# A helical minibinder on the surface of a cupin

## The starting design

We start with a 91-residue minibinder that lays its second and third helices against a cupin from Pseudomonadota. Every structure and every change in binding I describe is computed, with nothing measured.

The target: MTNLFSDVPEAITAEVFTTLLDRPGCRLERILSRGQTTPPEAPYQQAHDEWVLLLAGAARVALEGREVTLRPGDTLFIPAHTEHWVTYTDPAVTSVWLAVHIGEGEILIDPPEAKNPGL

The starting binder: NIEREIEGLPPQDQQLLNRFLRQARDIERAHEKIQARRRRGETEGAERDAEILAMEIATLFKPLGYVLRKGDPLARALAMQVYMALREFLQ

Predicted complex (target, then binder):
Amino acid sequence: MTNLFSDVPEAITAEVFTTLLDRPGCRLERILSRGQTTPPEAPYQQAHDEWVLLLAGAARVALEGREVTLRPGDTLFIPAHTEHWVTYTDPAVTSVWLAVHIGEGEILIDPPEAKNPGL
Amino acid sequence: NIEREIEGLPPQDQQLLNRFLRQARDIERAHEKIQARRRRGETEGAERDAEILAMEIATLFKPLGYVLRKGDPLARALAMQVYMALREFLQ
């Protein structure tokens, strides 16, 4: 996938996740949503850092006792171990998200596998 | 075909199960990398990775518990399968 606005289903009944890149310490994914929200008793949480960017649509995210409104172009950093909820996504307009998953405190300086392929 | 079983569920159950399956696949891949490091003798690195993986798995138990209590009967069965599979990666 080379365009994040391509291959968007007409009907989105649940969040759609597409892996764009998967490397040691770094995973990029596209998320599509349209009206889905996170149940209060079923928070998202990961043992790693996450950056999210909203590219289209509209959303709100609750974390750390606050709620953040996201419009296209807005970013949000979600630290490791932080419970968070998507409290709103626009039911009429598909929200397109880019999520960047970063290894917990790990740095992309030296992957553990010695995979140094020649060019 | 689990994807077809999920498509027949209420929308909230579809959302939660798709999320769990995505996260379970990530966890399975991480477990395979840990096992590969163990086979290469990278014991300290592998055990550190295993502790991080255990923390990742633990973050799923609260939302899995929600589905087990509140989900459609098929969603509960699938959530139980995910829960049991994830527990095996803690061994």

Helix 2 runs from the target's loop around P39 onto strands carrying the charged residues D22, R27 and E29. Helix 3 follows the target's loop from P39 to H48. Each candidate is made from the best design so far, which I call the reference, and is compared with it.

## Side chains of helices 2 and 3

Following R to V at position 22 and M to E at position 55, the binder is predicted to hold the target less tightly. Binder R22 rests on target F17, forms a salt bridge with target E29 and hydrogen-bonds to target H101. Valine keeps only F17. Position 55 loses target H81, and the binder shifts. Either mutation could be responsible, and we keep neither.

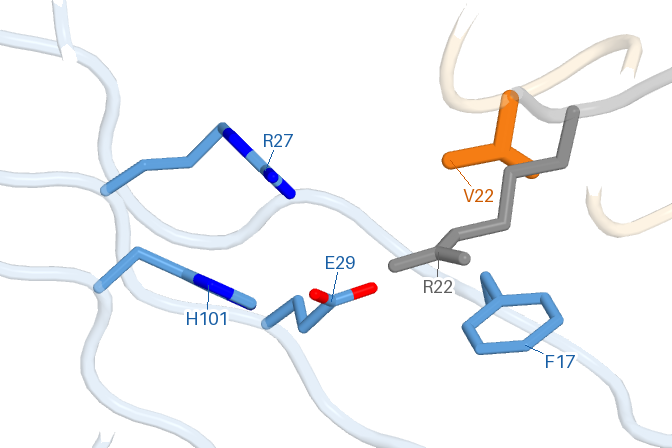
R to V at position 22, with the old side chain gray, the new one orange, and target F17, R27, E29 and H101 blue. Dashes in these pictures mark polar contacts in a single prediction; the text follows the consensus of the predictions, so the two can differ.

My guess from the modelling is that Q to D at position 23 with R to P at position 40 greatly weakens binding. Binder Q23 only grazes target Q45, and binder R40 has no lasting contact, yet the candidate cannot be placed reliably. Proline may disrupt helix 2, though this pair cannot establish that. We stay with the start.

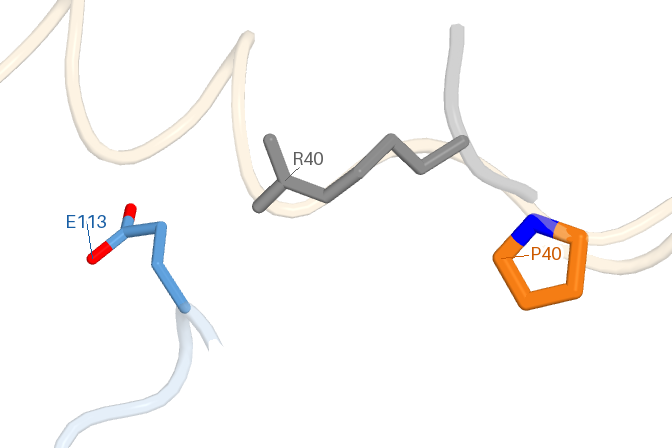
R to P at position 40, overlaid on the earlier pose, with target E113.

If you make E to D at position 42 and T to S at position 59, predicted binding goes down, so the reference stands. Position 42, in a binder loop, has no stable partner either way. Serine keeps threonine's hydrogen bond to the backbone of target Q45 but loses target Q46, while binder Q15 leaves target A14. Whether those small losses cause the drop is unclear.

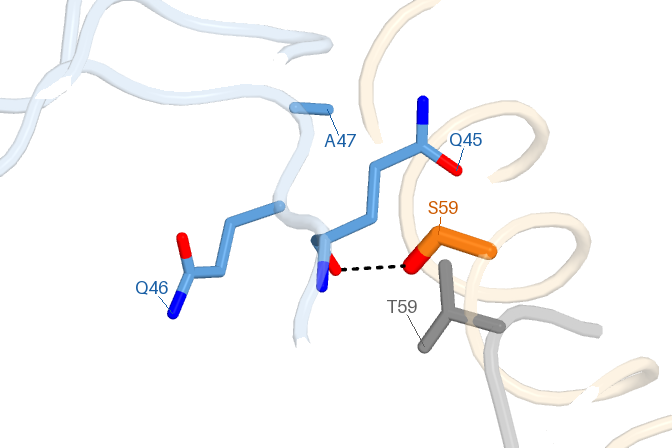
T to S at position 59, beside target Q45, Q46 and A47.

## The face of helix 2

Were the binder to take on L to K at position 16, the expected result would be a large loss of binding. Leucine lies against target P39, and with lysine no dependable complex emerges. A charged group is probably a poor partner for that nonpolar ring. Leucine stays.

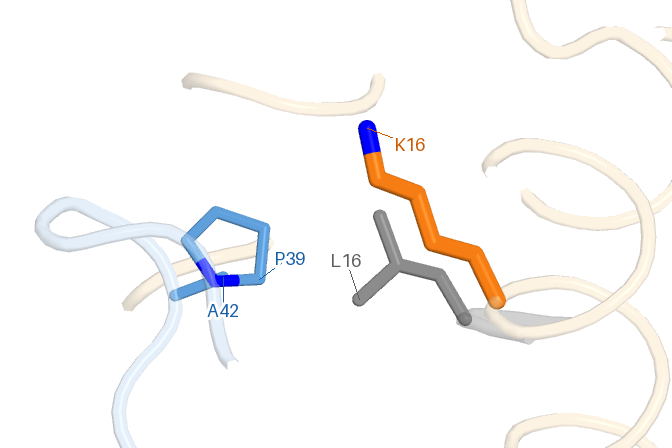
L to K at position 16, overlaid on the earlier pose, with target P39 and A42.

Predicted binding after K to R at position 33: improved, tentatively. Lysine hardly reaches target D22, whereas arginine forms a salt bridge with it, plausibly because its longer, broader tip meets the carboxylate more easily. The binder also shifts, bringing its M55 onto target I107 and its D26 near the like charge of target E29. This candidate becomes the reference.

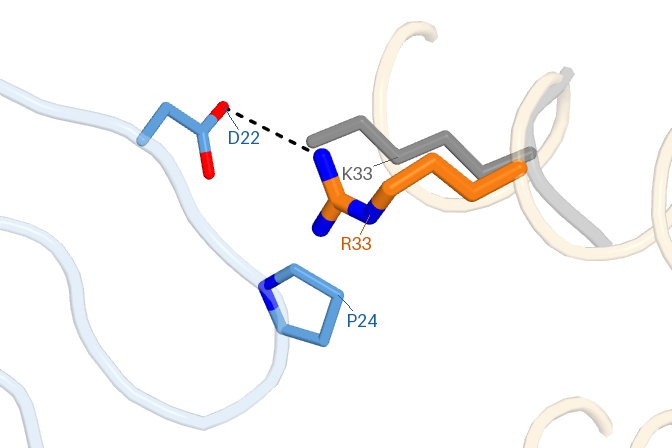
K to R at position 33, the old binder overlaid on the new pose, with target D22 and P24.

Following L to F at position 16, the binder is expected to bind far less tightly. Leucine's contact with target P39 gives way to a complex too uncertain to interpret. Phenylalanine is nonpolar too, so I infer that size and shape matter here as well as greasiness. We keep leucine.

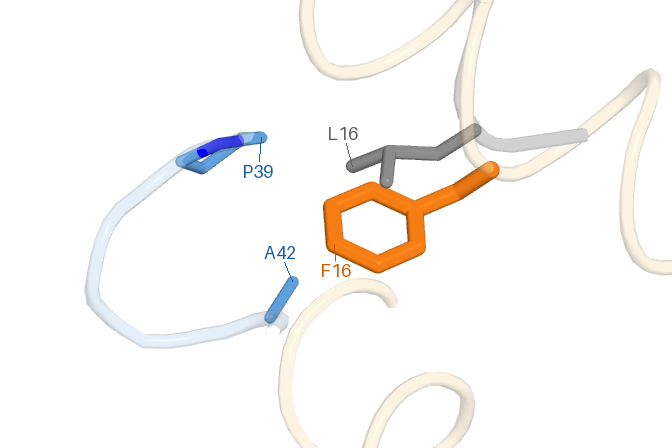
L to F at position 16, overlaid on the earlier pose, with target P39 and A42.

My prediction is that Q to N at position 15 with Q to E at position 23 strengthens binding. Binder Q15 touches target Q36 and hydrogen-bonds to the backbone of target T37. The shorter asparagine keeps Q36, settles against target A14 and E15, and bonds to both the backbone and side chain of E15. As the binder shifts, its N18 also finds that backbone, while its I52 and M55 leave target E104 and I107.

Position 23 has no steady partner before or after, so the new hydrogen bonds are an attractive explanation, but neither mutation is tested alone. Both go into the new reference.

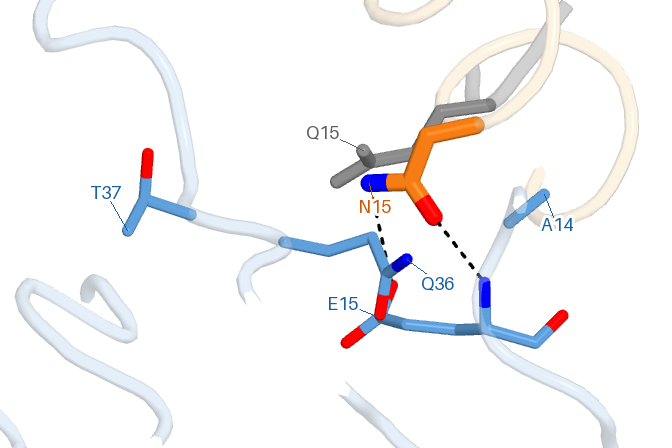
Q to N at position 15, among target A14, E15, Q36 and T37.

## Helix 3 and its surroundings

Were we to make E to D at position 56, the computed result would be a loss of binding. Glutamate lies along target Q46, A47 and H48, bonding to the backbone of A47 and H48 and to the histidine side chain. Aspartate holds only A47, and binder N15 loses its bond to the side chain of target E15. The charge is the same, so reach seems to matter. Glutamate stays.

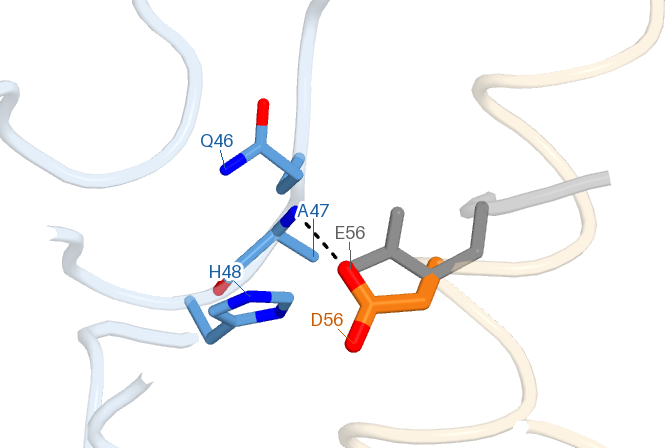
E to D at position 56, beside target Q46, A47 and H48.

Modelled binding after E to D at position 42 and P to V at position 63: sharply reduced, tentatively. In the reference, binder P63 sits on target A42 and binder E42 has no regular partner. The candidate finds no convincing placement. I suspect the proline's removal, without being able to separate the mutations, and both are dropped.

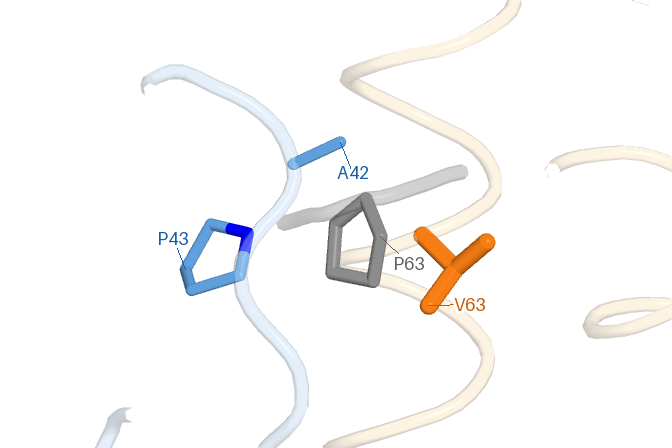
P to V at position 63, overlaid on the earlier pose, with target A42 and P43.

If you make T to A at position 59, predicted binding stays roughly put, and the reference is retained. Alanine still touches target Q45 but gives up the backbone hydrogen bond and the contact with target Q46. Both look dispensable here, so losing Q46 is a doubtful explanation for the earlier serine candidate, which also carried a second mutation.

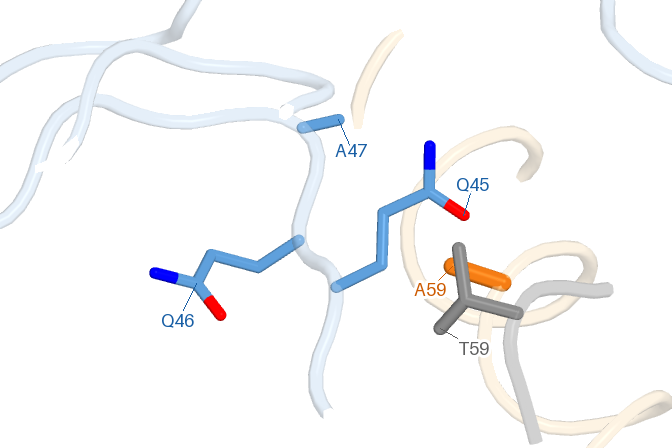
T to A at position 59, beside target Q45, Q46 and A47.

Were the binder to take on M to F at position 55, we would expect essentially no change in binding. Methionine just brushes target A47 and H81, while phenylalanine lies against target A47, L108, P111 and P112. Other packing appears too, but binder D49 nears the like charge of target E104, and binder E56 and T59 lose some of their hold on the loop. Gains and losses may cancel. We keep methionine.

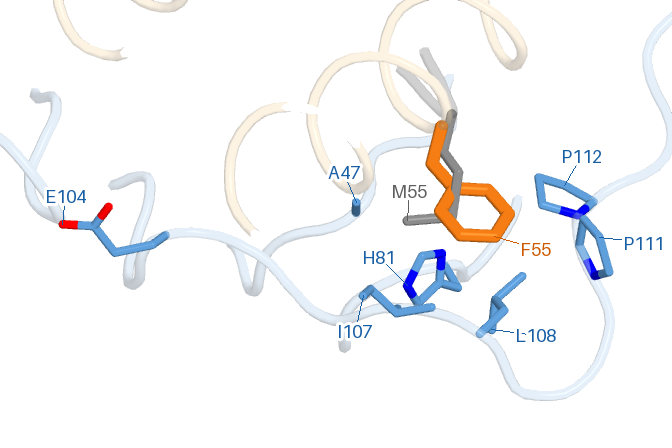
M to F at position 55, with target residues including A47, H81, L108, P111 and P112.

Computed binding after R to K at position 37: about unchanged, tentatively. Neither side chain engages the target steadily, and the positive charge is preserved, which may be why little happens. Elsewhere, binder R48 gains target I107, and binder E56 loses its bond to the backbone of target H48. The mutation is not carried forward.

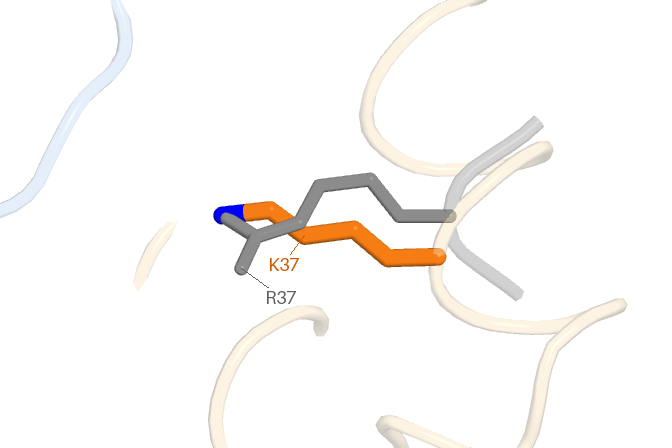
R to K at position 37, with no target residue near enough to draw.

Following E to A at position 56, the binder is predicted to hold on far less tightly. Alanine loses all of glutamate's contacts with target Q46 through H48. The binder moves, its Q14 lets go of target T13, and its N15 loses target Q36 and a bond to target E15. Together with the aspartate result, this suggests that the full-length glutamate anchors the whole arrangement. We keep it.

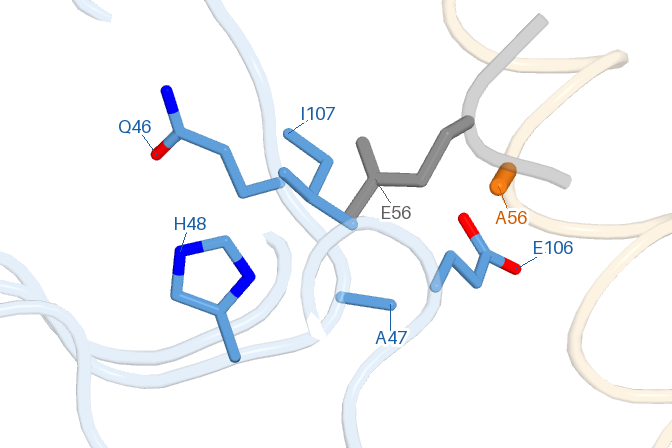
E to A at position 56, with target Q46, A47, H48, E106 and I107.

My guess from the computation is that P to I at position 63 weakens binding severely. Proline rests on target A42, and the isoleucine candidate has no trustworthy bound position. This time the mutation stands alone, and it echoes the valine candidate. Branched side chains may fit badly here, or proline may shape helix 3 to follow the target's loop. Proline remains.

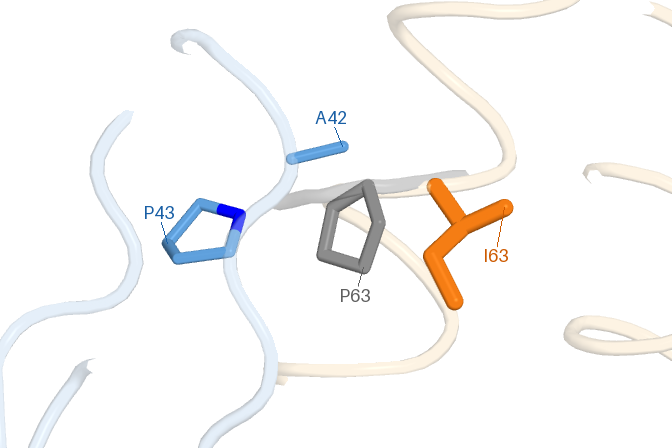
P to I at position 63, beside target A42 and P43.

## Around the target's loops at E15 and P43

If you make N to G at position 18, predicted binding goes down steeply. The hydrogen bond to the backbone of target E15 disappears and the binder shifts. Its N15, R19 and D26 lose their packing against target Q36, F17 and R27, respectively. Glycine may loosen helix 2 as well as removing a bond. The reference holds.

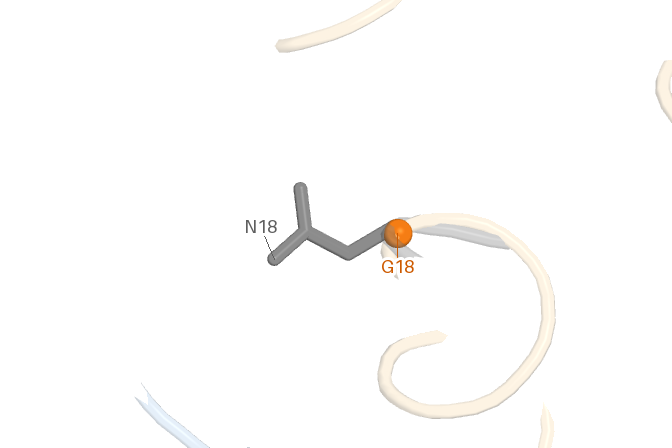
N to G at position 18, the old binder overlaid on the new pose, with no target residue near enough to draw.

Were the binder to take on G to K at position 8 and M to F at position 55, the modelled result would be a large loss of binding. Binder G8 has no lasting contact and binder M55 only skims the target, yet no credible complex forms. Phenylalanine alone is about neutral, which points to the lysine or the combination. The contacts don't explain it, though glycine may help the chain turn out of helix 1. Neither mutation is kept.

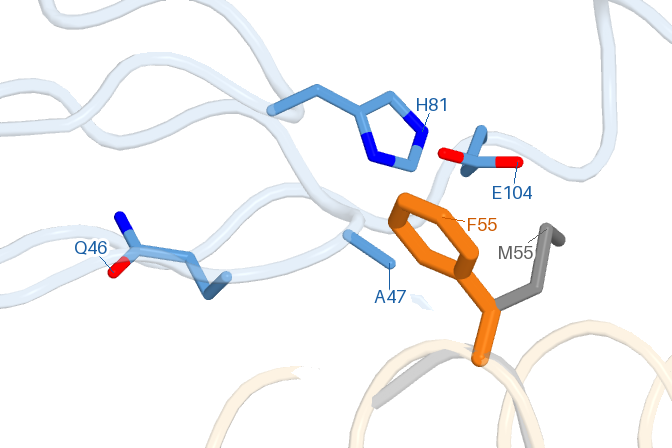
M to F at position 55, overlaid on the earlier pose, with target Q46, A47, H81 and E104.

Expected binding after K to A at position 62: much reduced, tentatively. Lysine lies against target P43 and forms a salt bridge with target E83, and alanine does neither. Over on helix 2, binder N15 and N18 also lose hydrogen bonds to target E15. Lysine's long stem and charged tip apparently help seat both helices, and it stays.

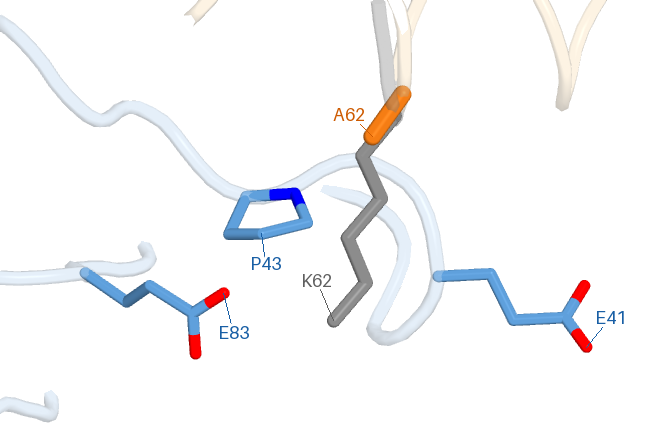
K to A at position 62, with target E41, P43 and E83.

Following R to M at position 19, the binder is predicted to bind much more weakly. Arginine rests against target F17 and Y44 and hydrogen-bonds to the backbone of target A42 and P43. With methionine, the placement becomes unreliable. Methionine offers a long nonpolar chain but cannot donate those bonds, which is probably what it lacks. We retain arginine.

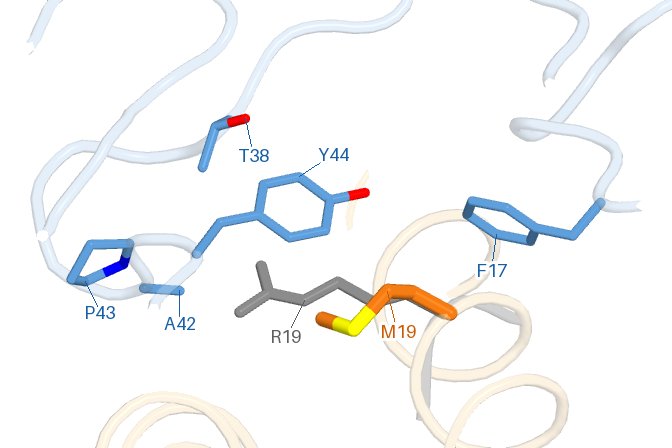
R to M at position 19, overlaid on the earlier pose, with target F17, T38, A42, P43 and Y44.

My prediction is that R to P at position 19 greatly weakens binding. No well-defined complex is found. Proline cannot be expected to reproduce arginine's reach to the target's aromatic rings and loop backbone, and it may also distort helix 2. The reference is unchanged.

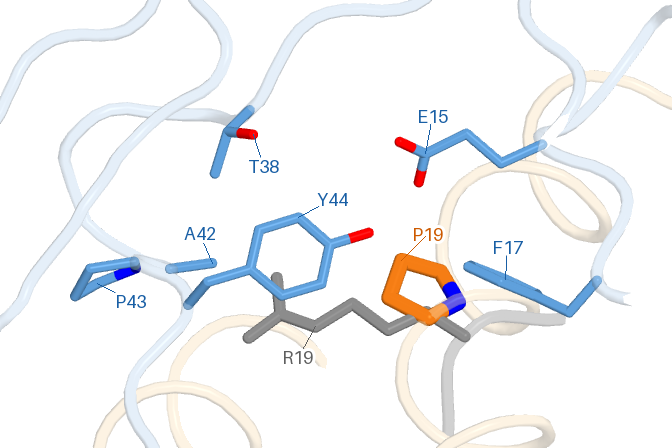
R to P at position 19, overlaid on the earlier pose, with target E15, F17, T38, A42, P43 and Y44.

## The interface as a whole

The best design carries K to R at position 33, Q to N at position 15 and Q to E at position 23. It is predicted to bind far better than the start, and its interface is modelled with confidence.

Its sequence: NIEREIEGLPPQDQNLLNRFLREARDIERAHERIQARRRRGETEGAERDAEILAMEIATLFKPLGYVLRKGDPLARALAMQVYMALREFLQ

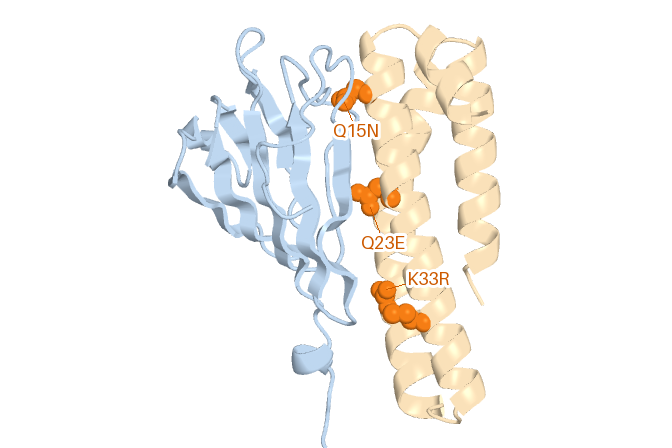
The whole final complex, target pale blue and binder pale orange, with side chains that differ from the start as orange spheres.

So what does this target want? The predictions favor polar side chains of the proper length to meet the backbone of its loops. On the binder, that means asparagines at 15 and 18 for target E15, arginine at 19 for target A42 and P43, and glutamate at 56 for target A47 and H48.

They also favor positive partners for the target's acids: arginine at binder position 33 for target D22, lysine at 62 for target E83 and, less certainly, arginine at 22 for target E29. The nonpolar contacts seem to need particular shapes, with binder L16 on target P39 and binder P63 on target A42.

Binder positions 37, 55 and 59 each tolerate a substitution, though extra packing at 55 brings no predicted gain. What the predictions discourage is trimming the side chains at binder positions 18, 56 and 62, putting charge or an aromatic ring at 16, replacing the proline at 63 with a branched residue, and giving up the hydrogen-bonding arginine at 19.